Side-chain swaps in a minibinder against a RelE/ParE toxin

The target is a type II toxin-antitoxin system RelE/ParE family toxin from Runella.

Target sequence: MAFQIIYSPNSQEDIREILVYLLDKWGFEASHNFSEFLIDTVDMLVQQPYAGRKHELLSSVREFRVKPHYLVYYSVLEEQQIIHVLNIVDSRRKR

Starting binder: QSLFFFFEIILERLMERVRNYKSQGSSSEPVRNVLKELRKLAKSFVKRFNKSGDEEDREEFEYYAERLREFLKENEDDDDDDDD

A model of the two together, with the target as the first chain:
Amino acid sequence: MAFQIIYSPNSQEDIREILVYLLDKWGFEASHNFSEFLIDTVDMLVQQPYAGRKHELLSSVREFRVKPHYLVYYSVLEEQQIIHVLNIVDSRRKR
Amino acid sequence: QSLFFFFEIILERLMERVRNYKSQGSSSEPVRNVLKELRKLAKSFVKRFNKSGDEEDREEFEYYAERLREFLKENEDDDDDDDD
Repeated sequence: MAFQIIYSPNSQEDIREILVYLLDKWGFEASHNFSEFLIDTVDMLVQQPYAGRKHELLSSVREFRVKPHYLVYYSVLEEQQIIHVLNIVDSRRKR
Repeated sequence: QSLFFFFEIILERLMERVRNYKSQGSSSEPVRNVLKELRKLAKSFVKRFNKSGDEEDREEFEYYAERLREFLKENEDDDDDDDD
């Protein structure tokens, strides 16, 4: 009944790169805060799978902002009750 | 599940920093600062695990907690606890 979160290999690599970058450049608190923001965002998406904005070109893909300037791209696999996290990107670099 | 993935990434990077400082013959202060960050990470991790109440994560939680405890013991001489 409740949705489960699955992180794609690409999203896992994205998370690792972001956490290490933040830790190395901005320190422990920046990296740790991002992990907390992401966990909270993903927990909210479990409760509201369709909260993210639909992607302009990929109708099965949605996006949701993670503070302060990251975007989570994900798909809702309704039949399987899965939120499939596809990528996490820096929104400032995307556009 | 996903809780430990984030924790592991930060944990491994901080442990790597301690090892690198020691291999470079650095003074104890940089090592001591990283050990303080590791203790902060540990407290946050315990708090989040207790808050979730997810028993299926207990074995993995205890694995990482033991690794951190042993790492802190290995670096006890550089620890700031004796100053208090």

All structures and binding outcomes here are computational predictions, and none has been measured.

Q: R48, on the binder's second helix, forms salt bridges with target E36 and D40 and rests against target I39. What does R48→K do?

A: The mutant is predicted to bind worse. Lysine keeps only the bridge to E36. The charge is the same, so arginine's longer reach and broader tip probably account for the difference.

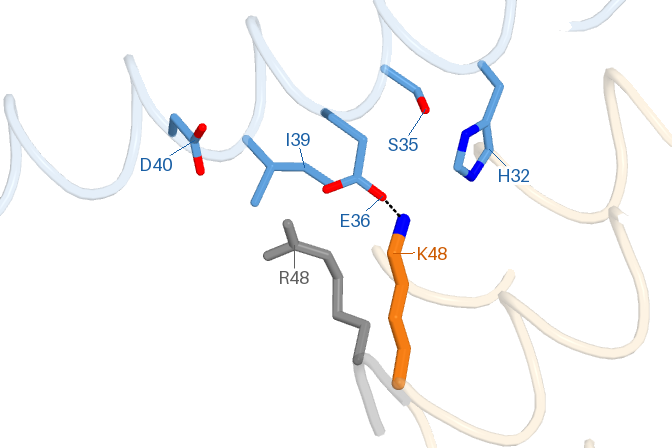
R48→K near target E36, I39 and D40, with the old side chain gray, the new one orange and target residues blue. The close-ups each come from a single predicted structure, whose polar contacts are dashed; some don't hold up in repeat predictions, and the text doesn't count them.

Q: Binder E37, also on the second helix, lies against target F28. How does E37→H fare?

A: Predicted binding is essentially unchanged, and the starting design remains the current lead. Histidine also touches F28, suggesting that this contact does not need a negative charge.

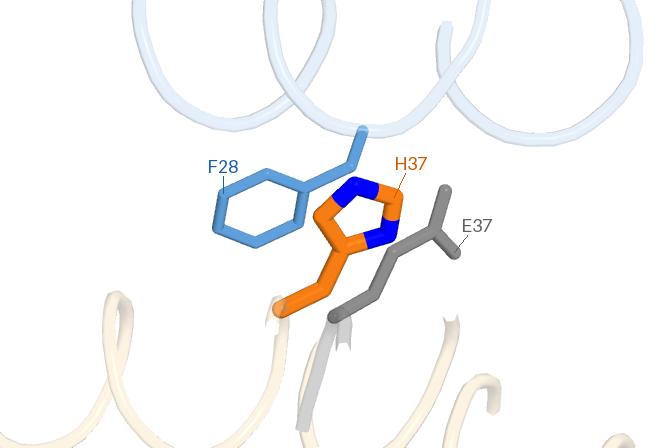
E37→H beside target F28.

Q: F5, on the binder's first helix, packs against target Q12 and I15. What follows from F5→R?

A: Predicted affinity decreases. Arginine only grazes Q12 and loses I15, probably because a flexible, charged chain covers this patch less well than a flat ring.

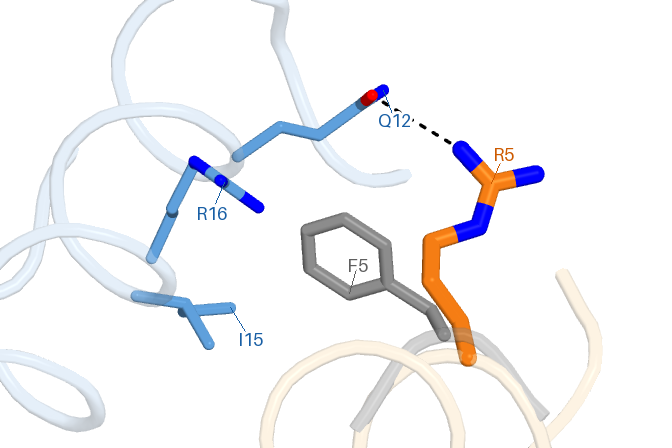
F5→R with target Q12, I15 and R16.

Q: On the binder's first helix, F6 contacts target Y7, I15, S35, L38 and I39. Binder I10, a turn along, and L41, on the second helix, both meet target F28. What about F6→H/I10→M/L41→Q?

A: This mutant is expected to be a much weaker binder, and the model cannot place it reliably on the target. With no dependable contacts and simultaneous swaps, no single change can be blamed.

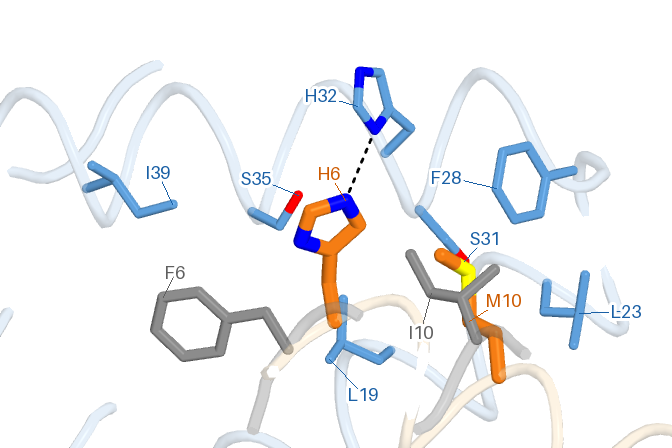
F6→H/I10→M with target L19, F28, S35 and nearby residues.

Q: Q1, at the binder's tip, has no stable contact. Binder R13, on the first helix, lies over target V20 and L23 and pairs with D24, while binder E37 touches target F28. How does Q1→M/R13→Y/E37→N compare?

A: It is a poorer predicted binder. M1 reaches target Y7 and Q12, and N37 stays on F28. Y13 retains V20 and L23 but trades the D24 salt bridge for a hydrogen bond, while binder L14 and R17 lose their contacts with L23. The missing charge pair is a plausible cause, though it is not isolated here.

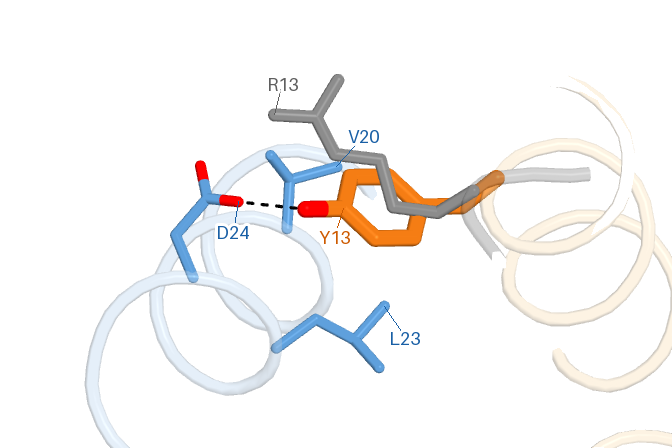
R13→Y with target V20, L23 and D24.

Q: Binder E37 sits against the ring of target F28. What is the effect of E37→Y?

A: Predicted binding is reduced. Tyrosine touches F28 just as glutamate and histidine do, so the contacts leave the drop unexplained.

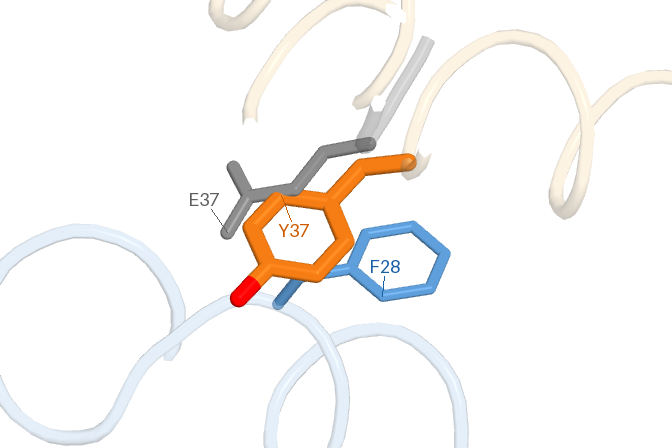
E37→Y next to target F28.

Q: L14, on the binder's first helix, nestles against target L23 and F28. What happens with L14→A?

A: Predicted affinity decreases sharply, and no reliable bound arrangement emerges. Leucine's fit between these hydrophobic residues may be important.

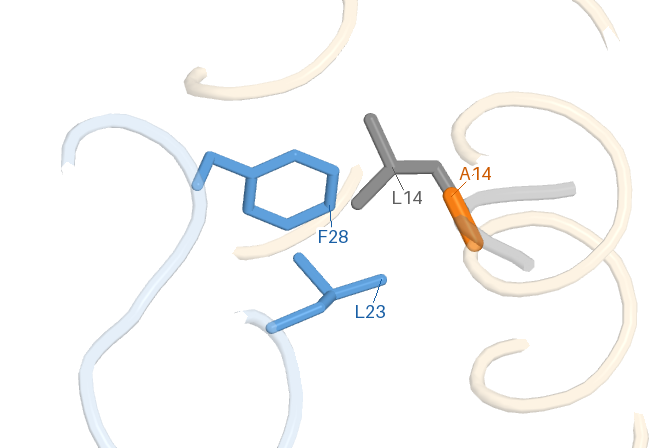
L14→A with target L23 and F28.

Q: S44, on the binder's second helix, touches target H32 and hydrogen-bonds to it. How does S44→Y do?

A: The mutant is predicted to bind worse. Tyrosine contacts both H32 and F28, but the hydrogen bond disappears and binder L14 loses F28. The bulky ring may disturb the packing around it.

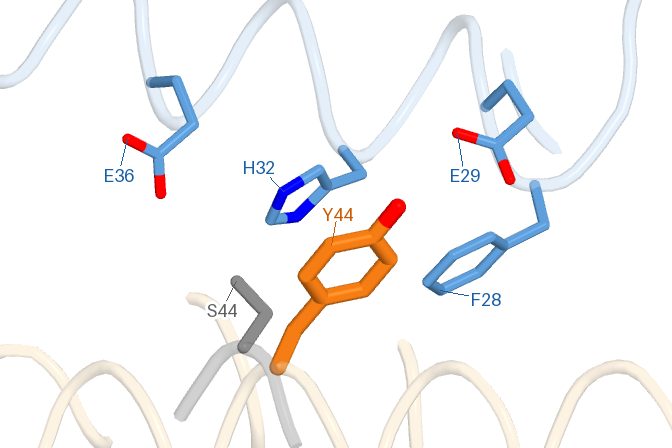
S44→Y with target F28, E29, H32 and E36.

Q: Binder L14, E37 and K40 all touch target F28. L14 also meets target L23, and K40, on the second helix, forms a salt bridge with target E29. What comes of L14→F/E37→D/K40→Y?

A: Predicted binding is greatly reduced, and the binder's position becomes uncertain. Crowding near F28 and removal of K40's charge could both contribute, but their effects cannot be separated.

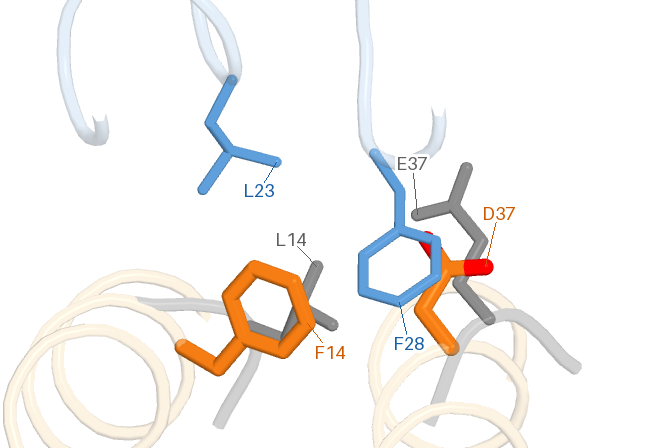
L14→F/E37→D with target L23 and F28.

Q: S2, in the binder's opening loop, has no steady partner. Binder I10 rests on target F28, and binder L14 on target L23 and F28. What does S2→H/I10→L/L14→F give?

A: It gives a far poorer predicted binder, again with no trustworthy placement. L14→F is shared with the previous mutant, which makes it a suspect without proving the case.

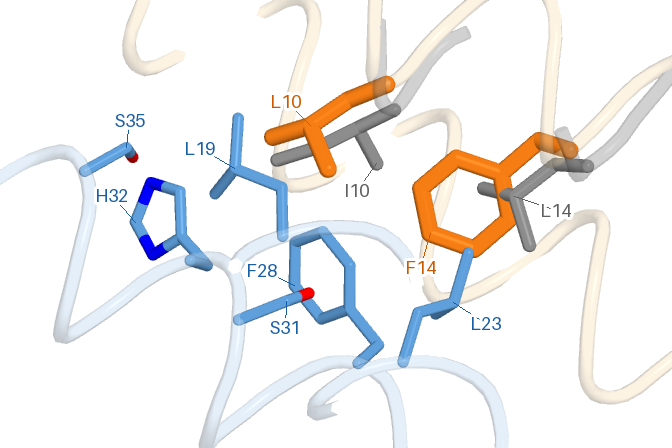
I10→L/L14→F with target L23, F28 and their neighbors.

Q: With binder L14 lying against target L23 and F28, how does the lone swap L14→Y turn out?

A: The mutant is predicted to bind much worse, and the model settles on no convincing complex. An aromatic ring may be too large for the space leucine occupies.

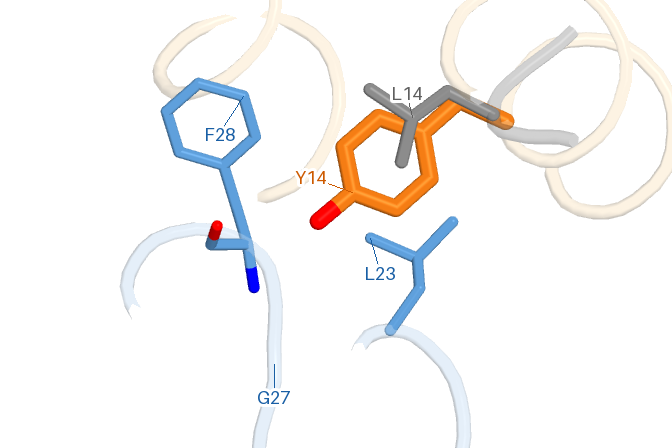
L14→Y with target L23, G27 and F28.

Q: L14→G removes that same binder side chain from target L23 and F28 altogether. What is the result?

A: Predicted affinity decreases. Glycine scarcely reaches either residue. Binder K40 and L41 lose F28, and K40 loses its bridge to target E29, while binder V34 picks up F28 and R17 leans on L23. Leucine's particular shape seems to suit the site, though the contacts do not settle why glycine costs less than alanine.

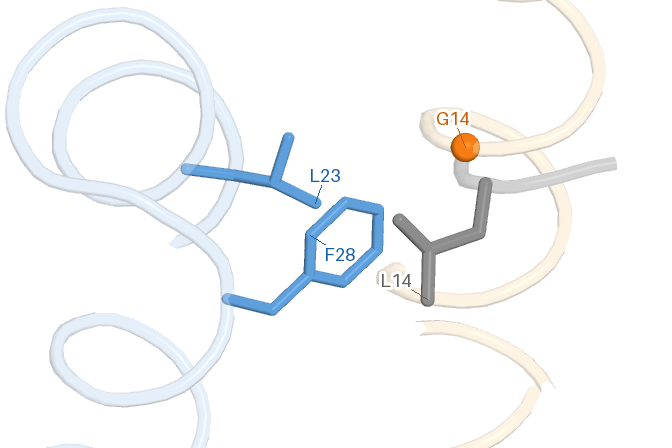
L14→G with target L23 and F28.

Q: Binder I10 presents a hydrophobic side chain to target F28. What does I10→S change?

A: The mutant is expected to be a far weaker binder. Serine only brushes target L23. Binder L14 also loses F28, and binder R17 loses its hydrogen bond to the L23 backbone. A small polar residue probably leaves this hydrophobic area underfilled.

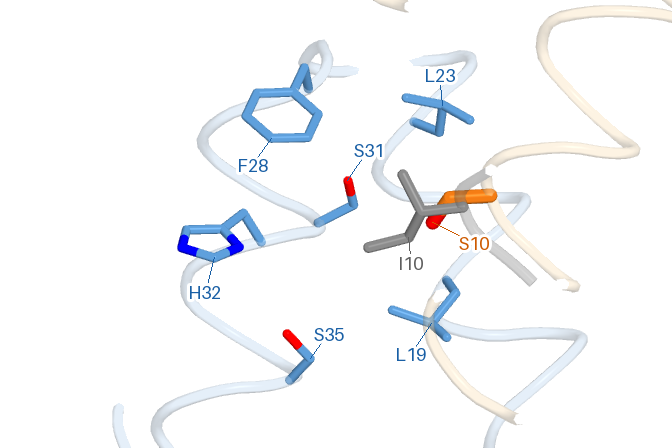
I10→S with target L23, F28, S31 and surrounding residues.

Q: Binder F5 covers target Q12 and I15. How does F5→T compare?

A: Predicted binding is reduced. Threonine makes no lasting contact with the target. As with arginine, losing the ring's packing is the likely cost in this design.

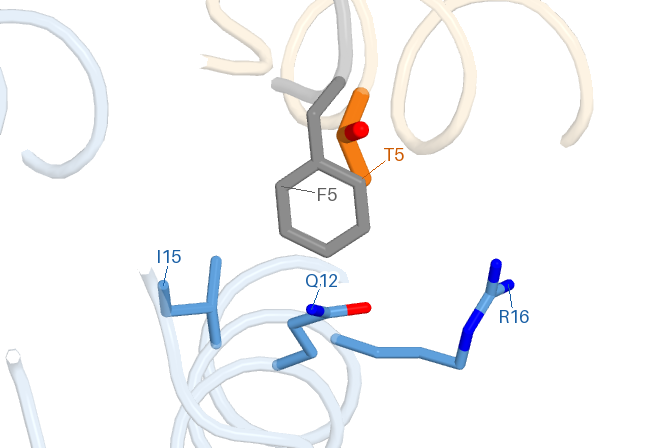
F5→T with target Q12, I15 and R16.

Q: Binder F6 contacts target Y7, I15, S35, L38 and I39, binder I10 touches target F28, and binder S44 hydrogen-bonds to target H32. What about F6→H/I10→M/S44→V?

A: This mutant is predicted to bind better and becomes the current lead. H6 sits against target L19, S35 and I39 and hydrogen-bonds to S35. M10 reaches target L23 and S31, while V44 contacts F28 and H32. Binder E37 gains a hydrogen bond to the F28 backbone, although L14 loses F28, R17 its backbone bond and R48 its bridge to target D40.

Histidine offers serine a polar partner, and flexible methionine may adapt well to the surface, but the gain belongs to the set. The first two swaps fare badly alongside L41→Q, so their company evidently matters.

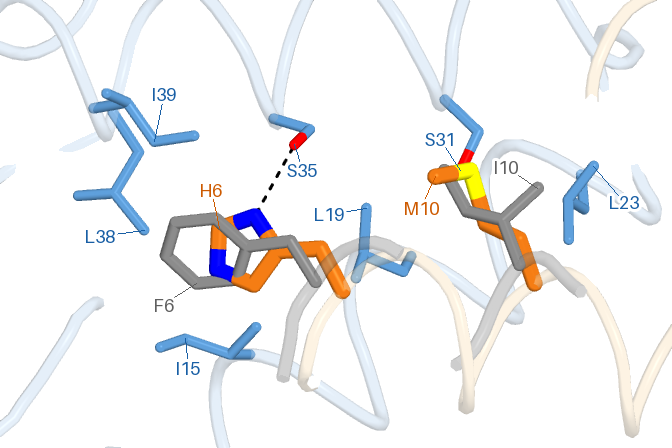
F6→H/I10→M with target L19, L23, S31, S35 and I39.

Q: In the current lead, binder R13 still lies across target V20 and L23 and pairs with D24. What follows from R13→D?

A: Predicted affinity decreases steeply. Aspartate still touches V20 and L23, but the salt bridge is gone and a negative charge now sits near D24. Repulsion is likely, and new contacts elsewhere, such as binder M10 with target F28, do not compensate.

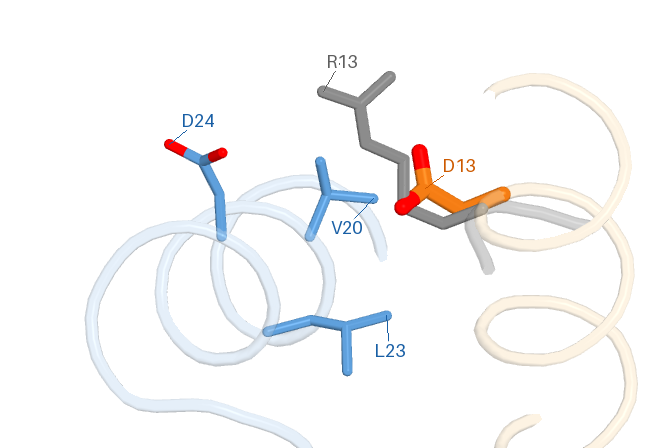
R13→D with target V20, L23 and D24.

Q: R13→S puts a neutral residue at the same binder position, opposite target V20, L23 and D24. How does it fare?

A: It is a much poorer predicted binder. Serine hardly reaches any of them. Repulsion is therefore not needed for a large drop: arginine probably contributes both a long stem for packing and a positive tip for D24.

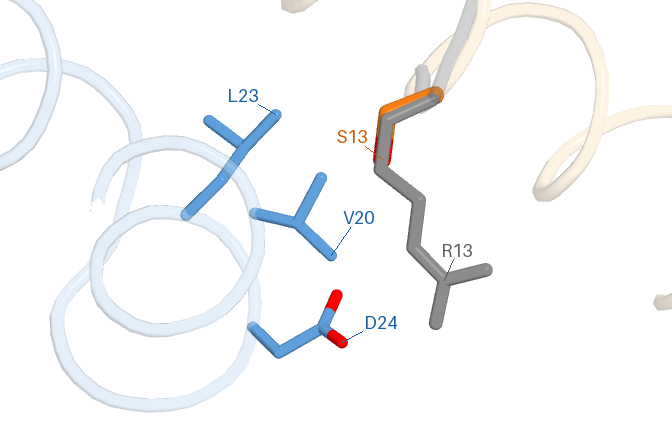
R13→S with target V20, L23 and D24.

Q: Y63, on the binder's third helix, has no consistent contact with the target. What does Y63→R do?

A: Predicted binding is improved, and this mutant is now the current lead. R63 makes no steady contact either. Binder F7 and M10 gain target H32, while binder F5 leaves target Q12 and I15. The effect seems indirect, perhaps a shift in how the helices sit, and the contacts do not establish its cause.

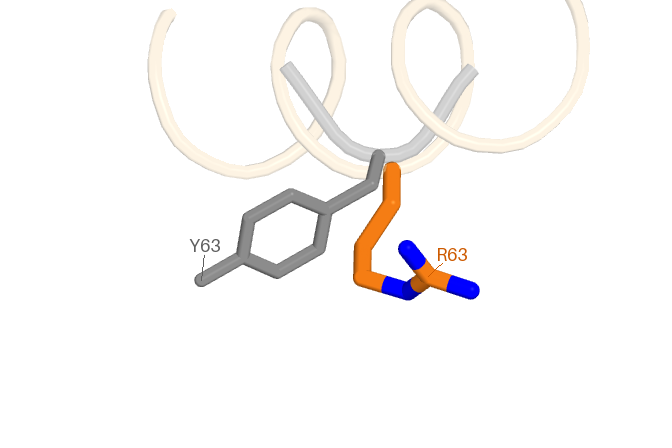
Y63→R, with no target residue close enough to be drawn.

Q: Binder L41, on the second helix, rests against target F28. What happens with L41→Q in the current lead?

A: Predicted affinity increases, and the swap is kept. Glutamine still touches F28, and binder F7, M10 and L11 now join it there. Binder R17 loses its bridge to target D24, and E37 and K40 give up contacts with F28. Glutamine may let the ring settle closer to the first helix. This swap also belongs to the much weaker predicted binder F6→H/I10→M/L41→Q, so V44, R63 or both seem to supply the setting it needs.

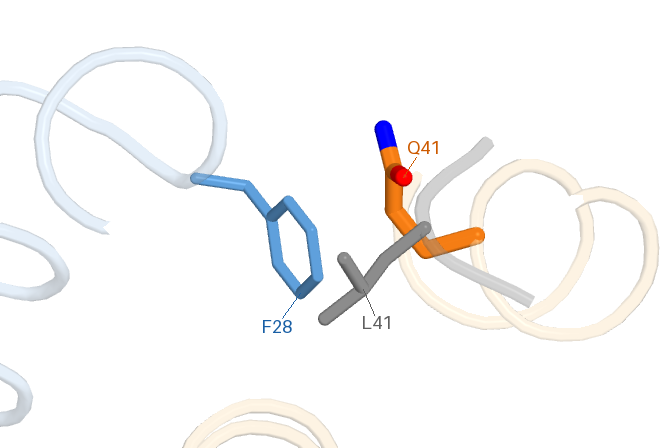
L41→Q beside target F28.

The best design overall carries F6→H/I10→M/L41→Q/S44→V/Y63→R. It is predicted to bind far better than the starting binder, with a confidently modelled interface.

Final binder: QSLFFHFEIMLERLMERVRNYKSQGSSSEPVRNVLKELRKQAKVFVKRFNKSGDEEDREEFERYAERLREFLKENEDDDDDDDD

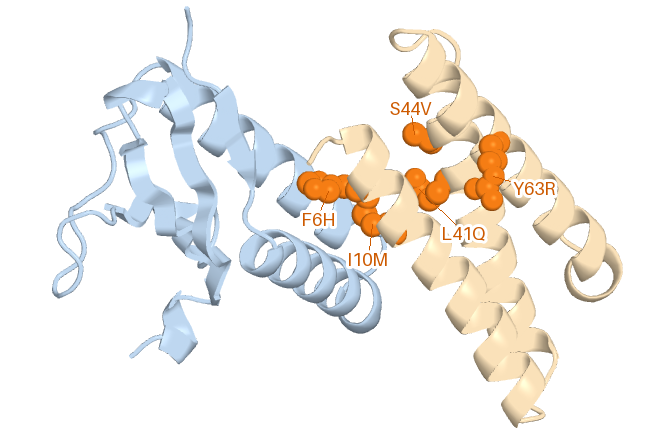
The final complex, with the target pale blue, the binder pale orange and side chains that differ from the start as orange spheres.

The predictions favor a binder whose first helix lays hydrophobic side chains along the target's helices, above all around target L23 and F28. Binder F7, M10, L11 and L14 gather at F28, with Q41 contributing from the second helix, while binder I9 covers target R16 and L19. Position 14 does best with leucine, and position 10 with a sizeable nonpolar residue such as methionine. Position 13 favors arginine, which spans target V20 and L23 and pairs with D24. At position 6, histidine packs among target I15, L19 and I39 and hydrogen-bonds to S35, though it is tested only in combination.

The predictions argue against smaller or aromatic residues at binder position 14, serine at 10, short or acidic residues at 13, and tyrosine at 37 or 44. Binder F5 and R48 are preferred to the replacements tried in the starting design, although neither is a steady contact in the final one. Glutamine at 41 is favored only in the design that already carries V44 and R63, so a swap is best judged together with the rest of the binder.